# Tuning a nanobody against a Chitinophaga cupin protein

The target is a cupin domain-containing protein from Chitinophaga, possibly just one domain of it: MKGTNVMQIAGNEKVKSCPILKTKRFDATLLIMQQGHQIPPHTSSANAMILILEGRIAFMLNEEVTILETGDVFSFGANEIHALQALETARFILIK

The binder is a nanobody of 120 residues, starting from this sequence: QVQLVESGGGLVQAGGSLRLSCAASGSILRVDSFGWYRQAPGKQREVVATSFRGGDVWYADSVKGRFTISRDNDKNTVDLQMNNLKPEDTADYYCRARVRDYSGRHTPYWGQGTQVTVSS

Structure prediction before any mutation:
Amino acid sequence: MKGTNVMQIAGNEKVKSCPILKTKRFDATLLIMQQGHQIPPHTSSANAMILILEGRIAFMLNEEVTILETGDVFSFGANEIHALQALETARFILIK
Amino acid sequence: QVQLVESGGGLVQAGGSLRLSCAASGSILRVDSFGWYRQAPGKQREVVATSFRGGDVWYADSVKGRFTISRDNDKNTVDLQMNNLKPEDTADYYCRARVRDYSGRHTPYWGQGTQVTVSS
């Protein structure tokens, strides 16, 4: 069984979504967001967790904005409104 | 005790500009973040912009490129420069500060609001 190095995946898109793993219990997706780009307010279909691998993200959850940095883990519920803005070009794993 | 006082609201024509100001006073060790929020009639209050200690800023997509938040840590003030205003920007605007006090508590405070009306 061979792992994937998500730091080696290239992304020049404003926001790139790259499926990494799909299992019966969860999916893992890499997101690459270029500095200054956003994911607008929305809800997730399931409870979710993110892990910041690189860069800095301003994360809005239920109208509260916090800064997430490399190494931060952050979770949110399926019906919670959230938005993201890359303060620096960022990579993070989304598990849901 | 901490008080936030907003100023600068008013009536402006579409395409115009306004600058809102908010001053925080009272027992303040530091302000960790300032935010501007707005509430239009019949809608929920929404965050417009947030200025973090250290210089990072966040903007709602609907105002990005038109609004600029700035803060003065010496005066404990935050301003919102609003350019190219549109009728949909009409709302009550509220200043919010997340304040660290001398006991080490982090407490959010709100101003009473200032009305902005943008006419077509």

The site lies mostly on the target's strands. Its nonpolar side chains include Ala58, Met60, Val65, Ile67 and Leu87, accompanied by polar Gln38 and Gln85, positive Arg56, and negative Glu63 and Glu64. The starting nanobody meets this surface with its CDR2 loop, part of CDR3 and a few framework residues. Numbering is sequential along each chain, with no antibody scheme applied.

All the structures here, and every effect on binding, are computational calls rather than measurements. Each variant is built from the best design so far, the current lead, and compared with it.

## Variant 1: W58Y

The binder's Trp58, in CDR2, lies against the target's Ala58, Met60, Val65 and Gln85. Swapping it for tyrosine is predicted to impair binding, so the starting design remains the lead. The variant has no reliable placement on the target. The smaller ring may fill the patch less well in this sequence, but there are no dependable contacts to confirm that.

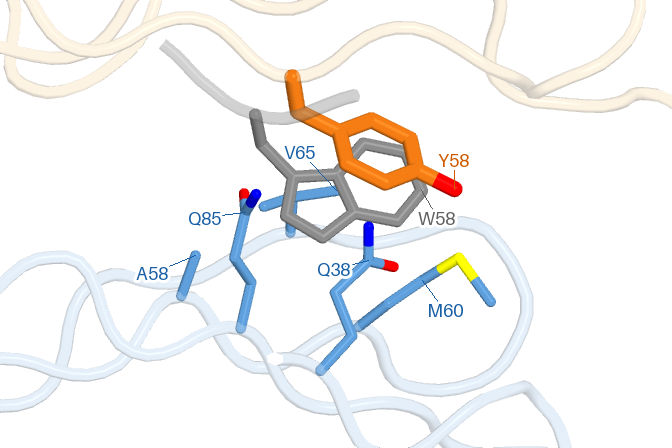
W58Y beside target Ala58, Met60, Val65 and Gln85, with the old side chain in gray, the new one in orange and target residues in blue. Here and below, any dashes link polar atoms that lie close in one sampled model; the text goes by what most predictions agree on, which may be fewer bonds.

## Variant 2: F52A, R96S and R98H

Phe52 in the binder's CDR2 covers target Val65, Thr66 and Ile67. In CDR3, Arg96 forms a salt bridge with target Glu64, which Arg98 only grazes. With all three swapped, computed binding goes down and the docking becomes uncertain. Losing a large nonpolar ring and losing positive charge near Glu64 are both plausible causes.

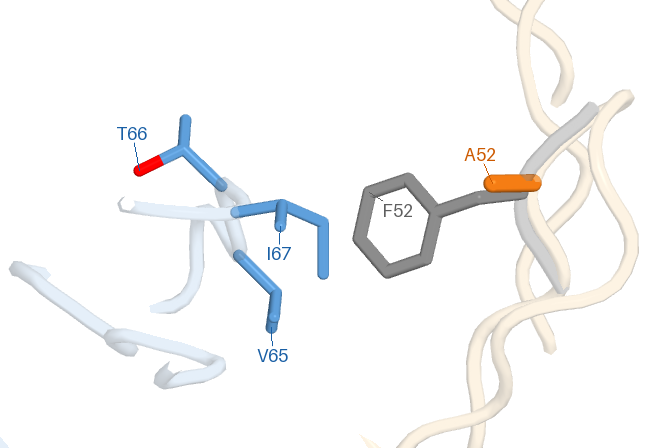
F52A, laid onto the earlier design's pose, with target Val65, Thr66 and Ile67.

## Variant 3: W58K

Lysine now replaces the binder's Trp58 over target Ala58, Met60, Val65 and Gln85. This variant is predicted to bind more weakly, and its position on the target is unresolved. A flexible, charged side chain is probably a poor substitute for a flat ring on a mostly nonpolar patch.

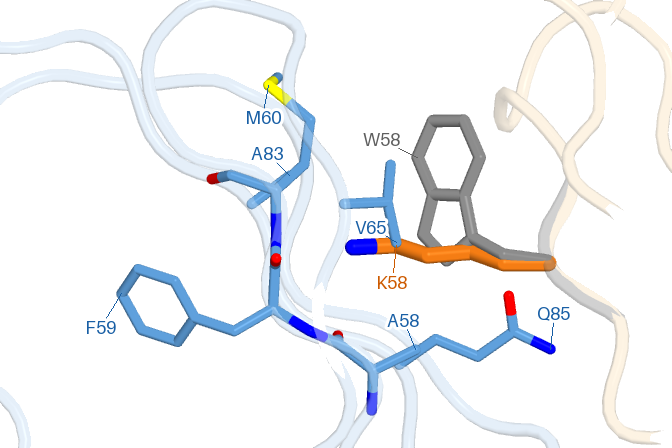
W58K, overlaid on the earlier pose, near target Ala58, Met60, Val65 and Gln85.

## Variant 4: F52P, W58L and R96S

These swaps replace the binder's Phe52 over target Val65 to Ile67, Trp58 over the patch around target Met60, and Arg96, the partner of target Glu64. Predicted affinity is lower, and no trustworthy complex emerges. The aromatic rings and the salt bridge go together, and proline may also strain CDR2, so the blame cannot be assigned.

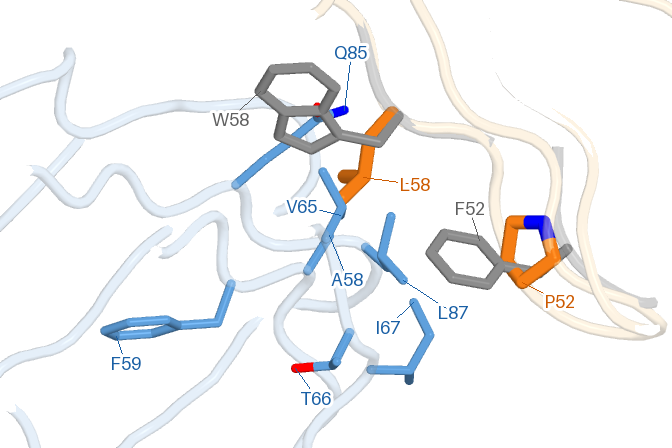
W58L and F52P, set onto the earlier pose, with target Ala58, Val65, Ile67 and Gln85.

## Variant 5: S33Q and R98K

The binder's Ser33, in CDR1, has no lasting contact with the target, while Arg98 just brushes target Glu64. The pair of swaps is predicted to improve binding, and this variant becomes the current lead.

Gln33 hydrogen-bonds to the backbone of target Val65, and Lys98 forms a salt bridge with Glu64. Glutamine probably spans a gap too wide for serine, while lysine may present the same charge as arginine in a better position. Either or both could account for the gain.

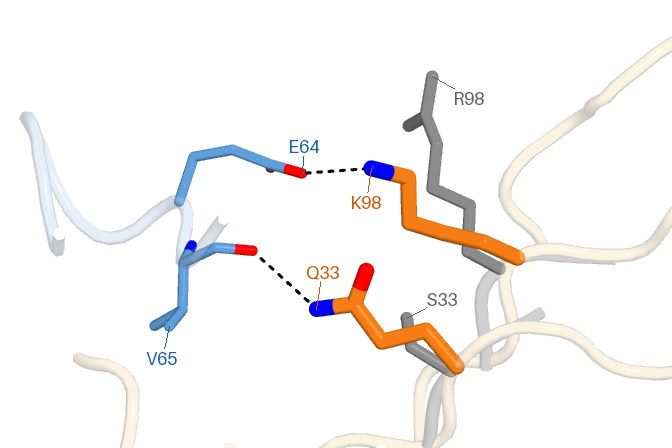
R98K and S33Q beside target Glu64 and Val65.

## Variant 6: V57F, W58L and Y59N

Three consecutive CDR2 residues change. In the current lead, Val57 skims target Gln85 and Leu87, Trp58 rests on target Met60, Val65 and Gln85, and Tyr59 lightly touches Gln85. Computed binding goes down, with no well-defined docking. Losing the ring at binder position 58 is a reasonable suspect, though its altered neighbors could also matter.

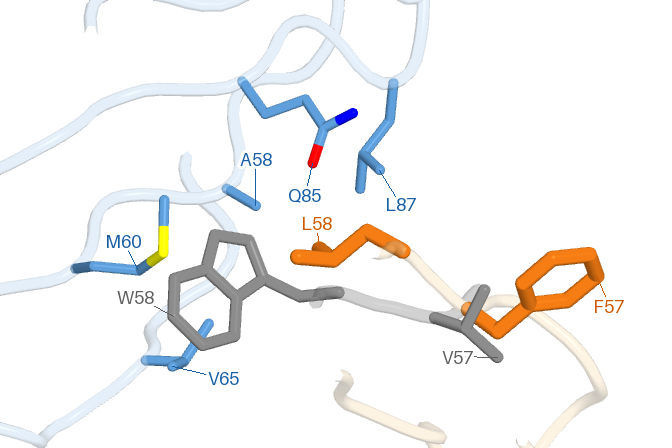
W58L and V57F with target Ala58, Met60, Val65, Gln85 and Leu87.

## Variant 7: Y102R

Tyr102 sits in the binder's CDR3 and makes no regular contact with the target. With arginine there, predicted affinity is essentially unchanged, and the current lead stays. Arg102 also finds no partner, which likely explains why the added charge makes so little difference.

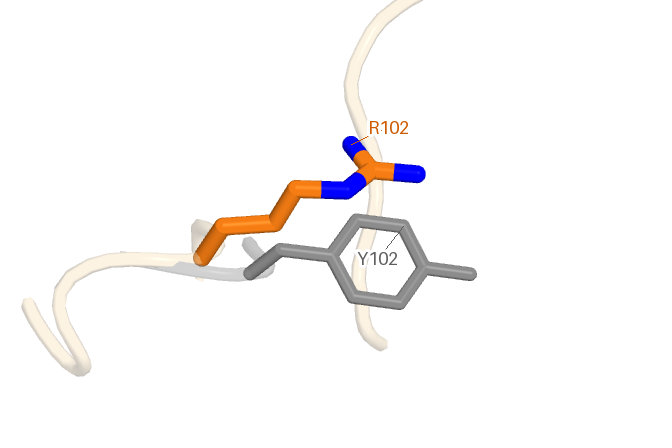
Y102R, with no target residue near enough to be drawn.

## Variant 8: D56E and K98L

The binder's Asp56, in CDR2, forms a salt bridge with target Arg56 and leans on target Ile67 and Leu87. Binder Lys98 pairs with target Glu64. The variant is predicted to bind much more weakly and cannot be placed with confidence. Glutamate keeps the negative charge but may be too long for the spot, while leucine cannot form a salt bridge at all. Their effects are not separable here.

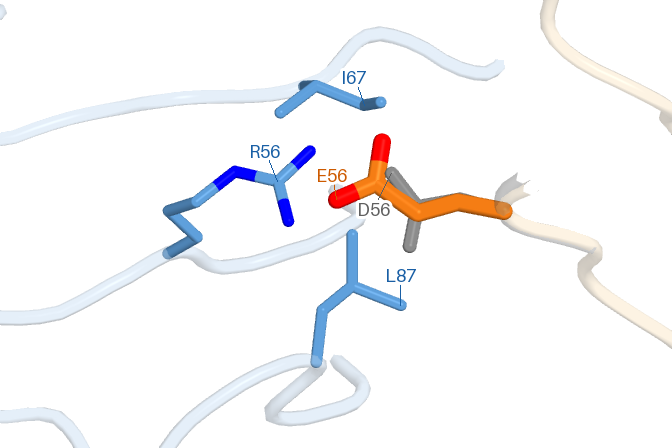
D56E, superposed on the earlier pose, with target Arg56, Ile67 and Leu87.

## Variant 9: D56F

This time the binder's Asp56 changes alone, putting phenylalanine next to target Arg56, Ile67 and Leu87. Computed binding drops sharply, and the binding geometry is left in doubt. Nearby nonpolar residues might seem to invite a ring, but the position appears to need a small, negative partner for Arg56.

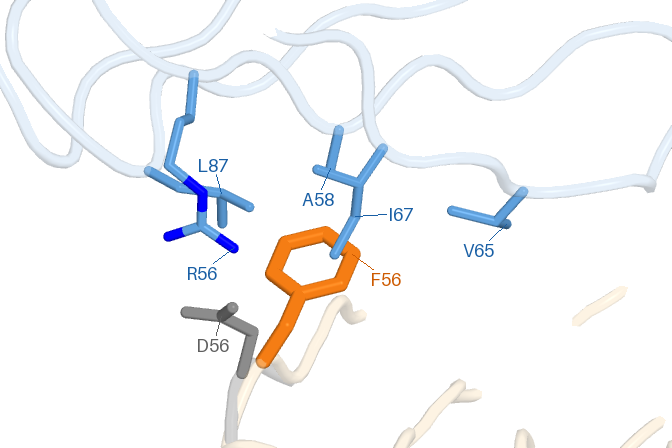
D56F, laid onto the earlier pose, among target Arg56, Val65, Ile67 and Leu87.

## Variant 10: W58Y

The first swap returns, now in a binder carrying Gln33 and Lys98, where Trp58 touches target Met60, Val65 and Gln85. Predicted affinity is higher, making this the current lead.

Tyr58 keeps those contacts and also reaches target Ala58. Elsewhere, the backbone of binder Tyr59 gains a hydrogen bond to target Gln85, and binder Lys64 gains one to the backbone of target Gly36. The same swap was predicted to hurt the starting design, so its value depends on context. Perhaps Gln33 and Lys98 steady the complex enough for the smaller ring to settle in.

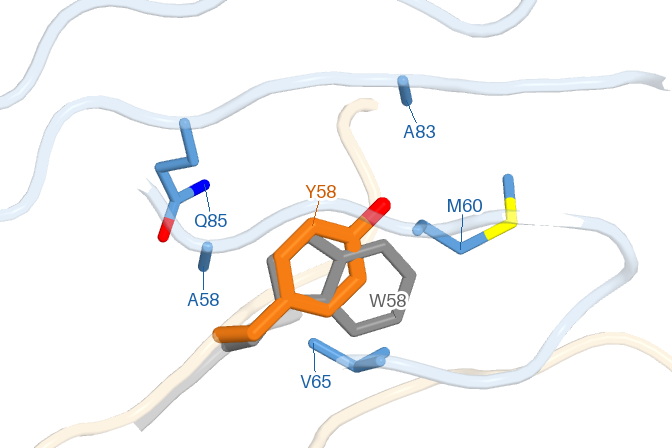
W58Y with target Ala58, Met60, Val65, Ala83 and Gln85.

## Variant 11: T50W and Y58Q

In the binder's CDR2, Thr50 sits against target Val65, and Tyr58 covers target Ala58, Met60, Val65 and Gln85. These swaps are predicted to impair binding severely, and they yield no credible docking. Tryptophan may be too bulky for the space beside Val65, and glutamine gives up the flat aromatic face.

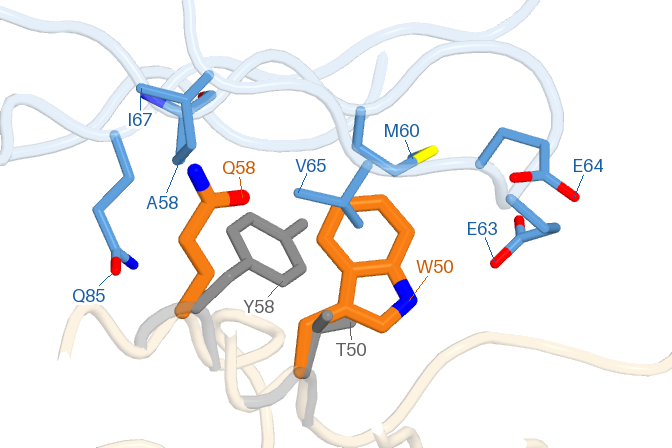
Y58Q and T50W, overlaid on the earlier pose, near target Ala58, Met60, Val65 and Gln85.

## Variant 12: Q33F, Y102G and T107Y

The binder's Gln33 hydrogen-bonds to the backbone of target Val65, whereas Tyr102 and Thr107 in CDR3 have no persistent contacts. Predicted affinity is far lower.

None of the new side chains engages the target, and phenylalanine cannot make glutamine's hydrogen bond. The framework contacts change too: binder Val47 loses its backbone hydrogen bond and packing with target Glu63, Arg45 forms a salt bridge to Glu63, and binder Lys64 loses a bond to target Gln38. This suggests the nanobody has shifted on the site.

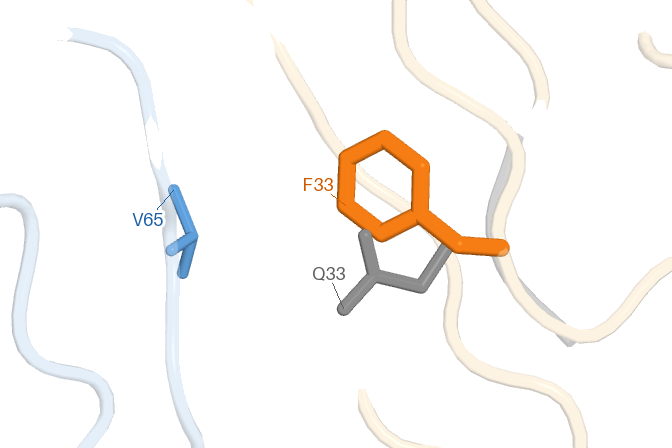
Q33F next to target Val65.

## Variant 13: Q33R and R96K

Binder Gln33, bonded to the target's Val65 backbone, becomes arginine, and Arg96, paired with target Glu64, becomes lysine. Computed binding goes down steeply.

The local contacts do not explain this. Arg33 keeps the backbone bond and adds a salt bridge to Glu64, and Lys96 retains that bridge as well. However, binder Val47 again lets go of target Glu63, now touching target Met60, while binder Arg45 takes up Glu63. The changes around Glu64 may pull the framework out of position.

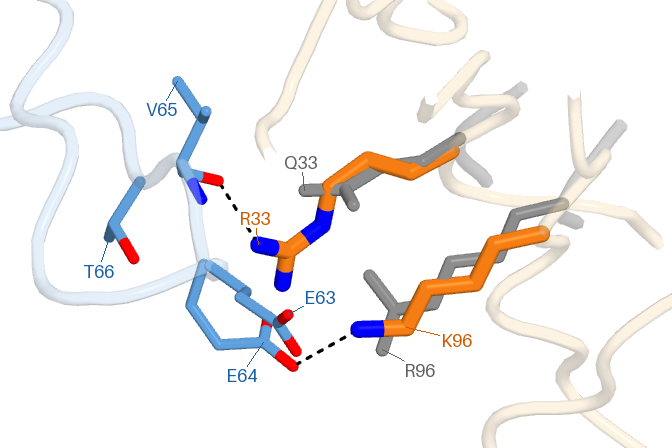
Q33R and R96K with target Glu63, Glu64, Val65 and Thr66.

## Variant 14: D101F and P108V

Neither Asp101 nor Pro108, both in the binder's CDR3, touches the target consistently. Computed binding holds about level after the swaps, so the lead is kept. Phe101 and Val108 make no lasting contacts either, suggesting that nonpolar side chains here have nothing to reach.

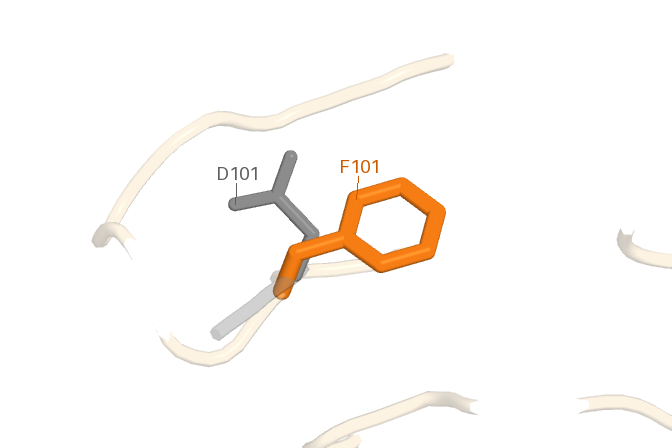
D101F, with no target residue close enough to show.

## Variant 15: D56L and Y58L

Leucine replaces both binder Asp56, which pairs with target Arg56 and touches Leu87, and binder Tyr58, on the patch around target Met60 and Val65. The variant is predicted to bind far more weakly, with no settled orientation. Leucine is nonpolar, but it supplies neither the charge nor the ring, and both losses probably count.

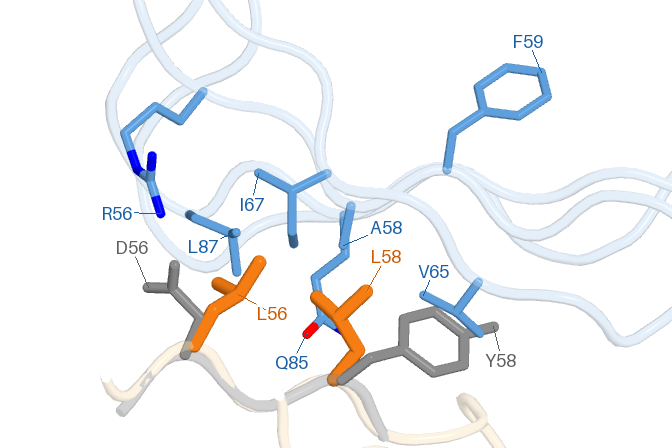
Y58L and D56L, set onto the earlier pose, with target Arg56, Ala58, Val65, Gln85 and Leu87.

## Variant 16: Q33V, Y59Q and R96Y

In the current lead, Gln33 bonds to the backbone of target Val65, Tyr59 uses its own backbone to bond to target Gln85, and Arg96 pairs with target Glu64. Together the swaps are predicted to impair binding heavily.

Gln59 preserves the backbone bond, but Val33 and Tyr96 lose hold of the target, making them the likelier culprits. Once more, binder Arg45 takes over from Val47 at target Glu63, and binder Lys64 loses target Gln38.

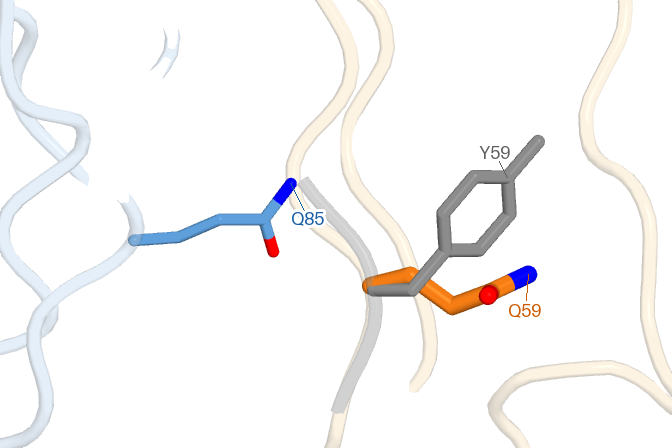
Y59Q beside target Gln85.

## Variant 17: Q33R, Y58D and Y59R

These swaps alter the binder's Gln33 at the target's Val65 backbone, Tyr58 over target Ala58, Met60, Val65 and Gln85, and Tyr59 at Gln85. Predicted affinity falls a long way, and the modelled complex is unreliable. Burying aspartate on a largely nonpolar patch is likely costly, although the arginines may contribute.

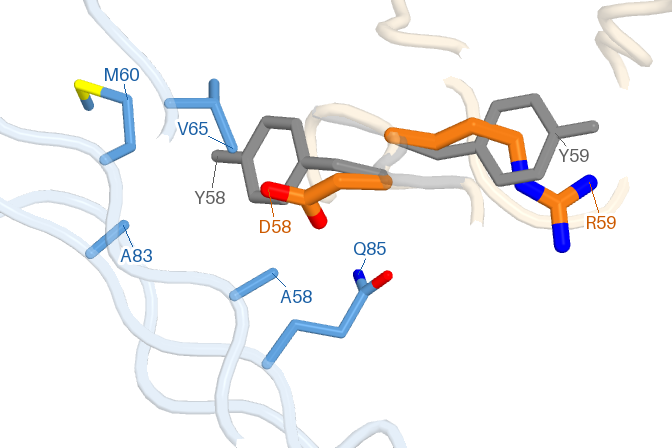
Y58D and Y59R, superposed on the earlier pose, with target Ala58, Met60, Val65 and Gln85.

## Variant 18: F52Y, Y58T and K98Y

Binder Phe52 lies on target Val65 and Ile67, Tyr58 covers the neighboring patch around target Met60, and Lys98 only grazes target Glu64 in this lead's model. Computed binding is much weaker, and where the variant sits is unclear. Threonine is probably too small to replace a ring, but the added hydroxyl at binder position 52 and the lost charge at 98 could also hurt.

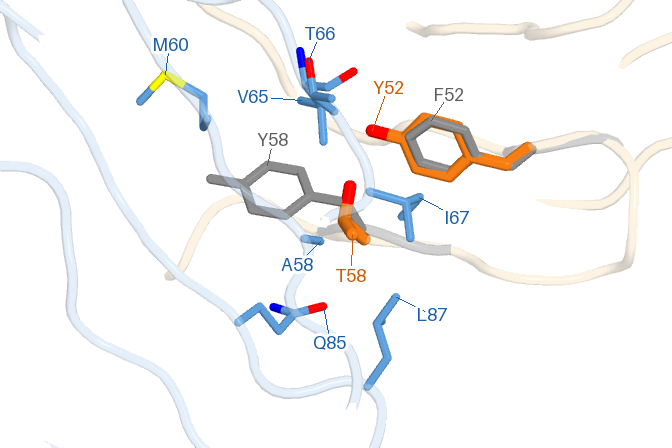
Y58T and F52Y, laid onto the earlier pose, near target Ala58, Met60, Val65, Ile67 and Gln85.

## Variant 19: R30N, Y59T and H106E

The binder's Arg30 in CDR1 and His106 in CDR3 have no stable target contacts, and Tyr59 hydrogen-bonds to target Gln85 through its backbone. This variant is predicted to bind more tightly and becomes the current lead.

Thr59 keeps the backbone bond, while Asn30 and Glu106 stay clear of the target. These contacts do not explain the gain. Threonine's preference for strands or the more negative overall charge might help, but no swap can be credited alone.

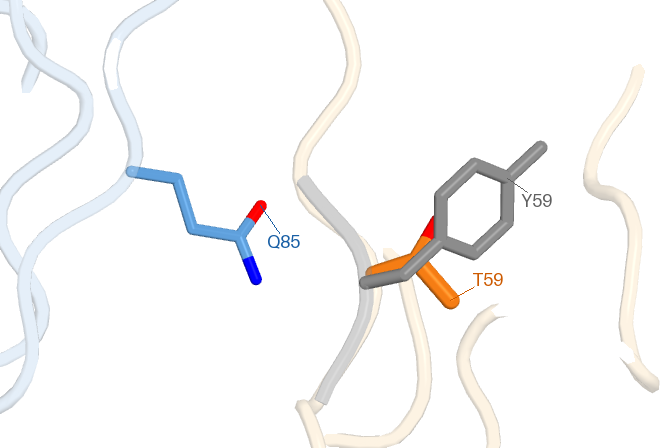
Y59T beside target Gln85.

## The resulting design

Variant 19 is the best design overall, carrying R30N, S33Q, W58Y, Y59T, R98K and H106E. Its predicted binding is far better than that of the start, and its interface is modelled with confidence.

Final sequence: QVQLVESGGGLVQAGGSLRLSCAASGSILNVDQFGWYRQAPGKQREVVATSFRGGDVYTADSVKGRFTISRDNDKNTVDLQMNNLKPEDTADYYCRAKVRDYSGRETPYWGQGTQVTVSS

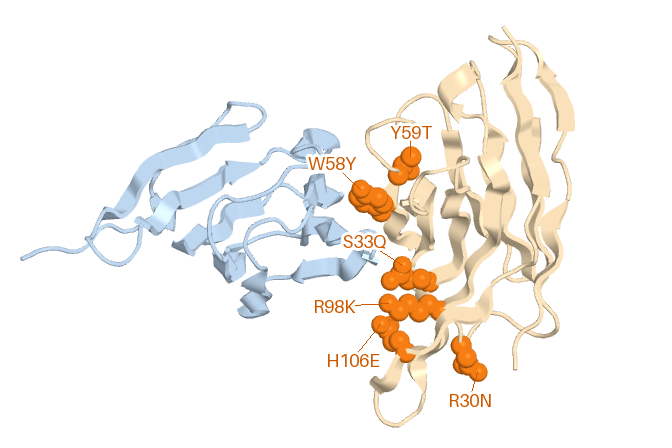
The whole final complex, with the target in pale blue, the binder in pale orange and the side chains that differ from the start as orange spheres.

## What this target wants from a binder

The predictions favor an aromatic ring at binder position 58, over target Ala58, Met60, Val65 and Gln85, with tyrosine preferred once Gln33 and Lys98 are present. Beside it, the best design keeps a compact Thr50 on target Val65 and Phe52 across Val65 and Ile67, though neither was changed alone.

Around this core, they favor matched charges: binder Asp56 facing target Arg56, and binder Arg96 and Lys98 facing target Glu64. Glutamine suits binder position 33, where it reaches the target's Val65 backbone. Position 59 bonds to target Gln85 through its backbone, so its side chain has more freedom, with threonine in the best design.

The framework shares the work in the final model. Binder Tyr37 and Val47 hold target Glu63, Asp61 hydrogen-bonds to target Gln38 and Gln85 while resting against Pro40 and Pro41, and Lys64 also bonds to Gln38.

The predictions argue against nonaromatic residues at binder position 58, against replacing Asp56, and against combinations that replace Gln33 or detach Val47 from target Glu63, even when new salt bridges appear. Swaps at binder positions 101, 102 and 108, which have no steady contact with the target, offer little computed gain.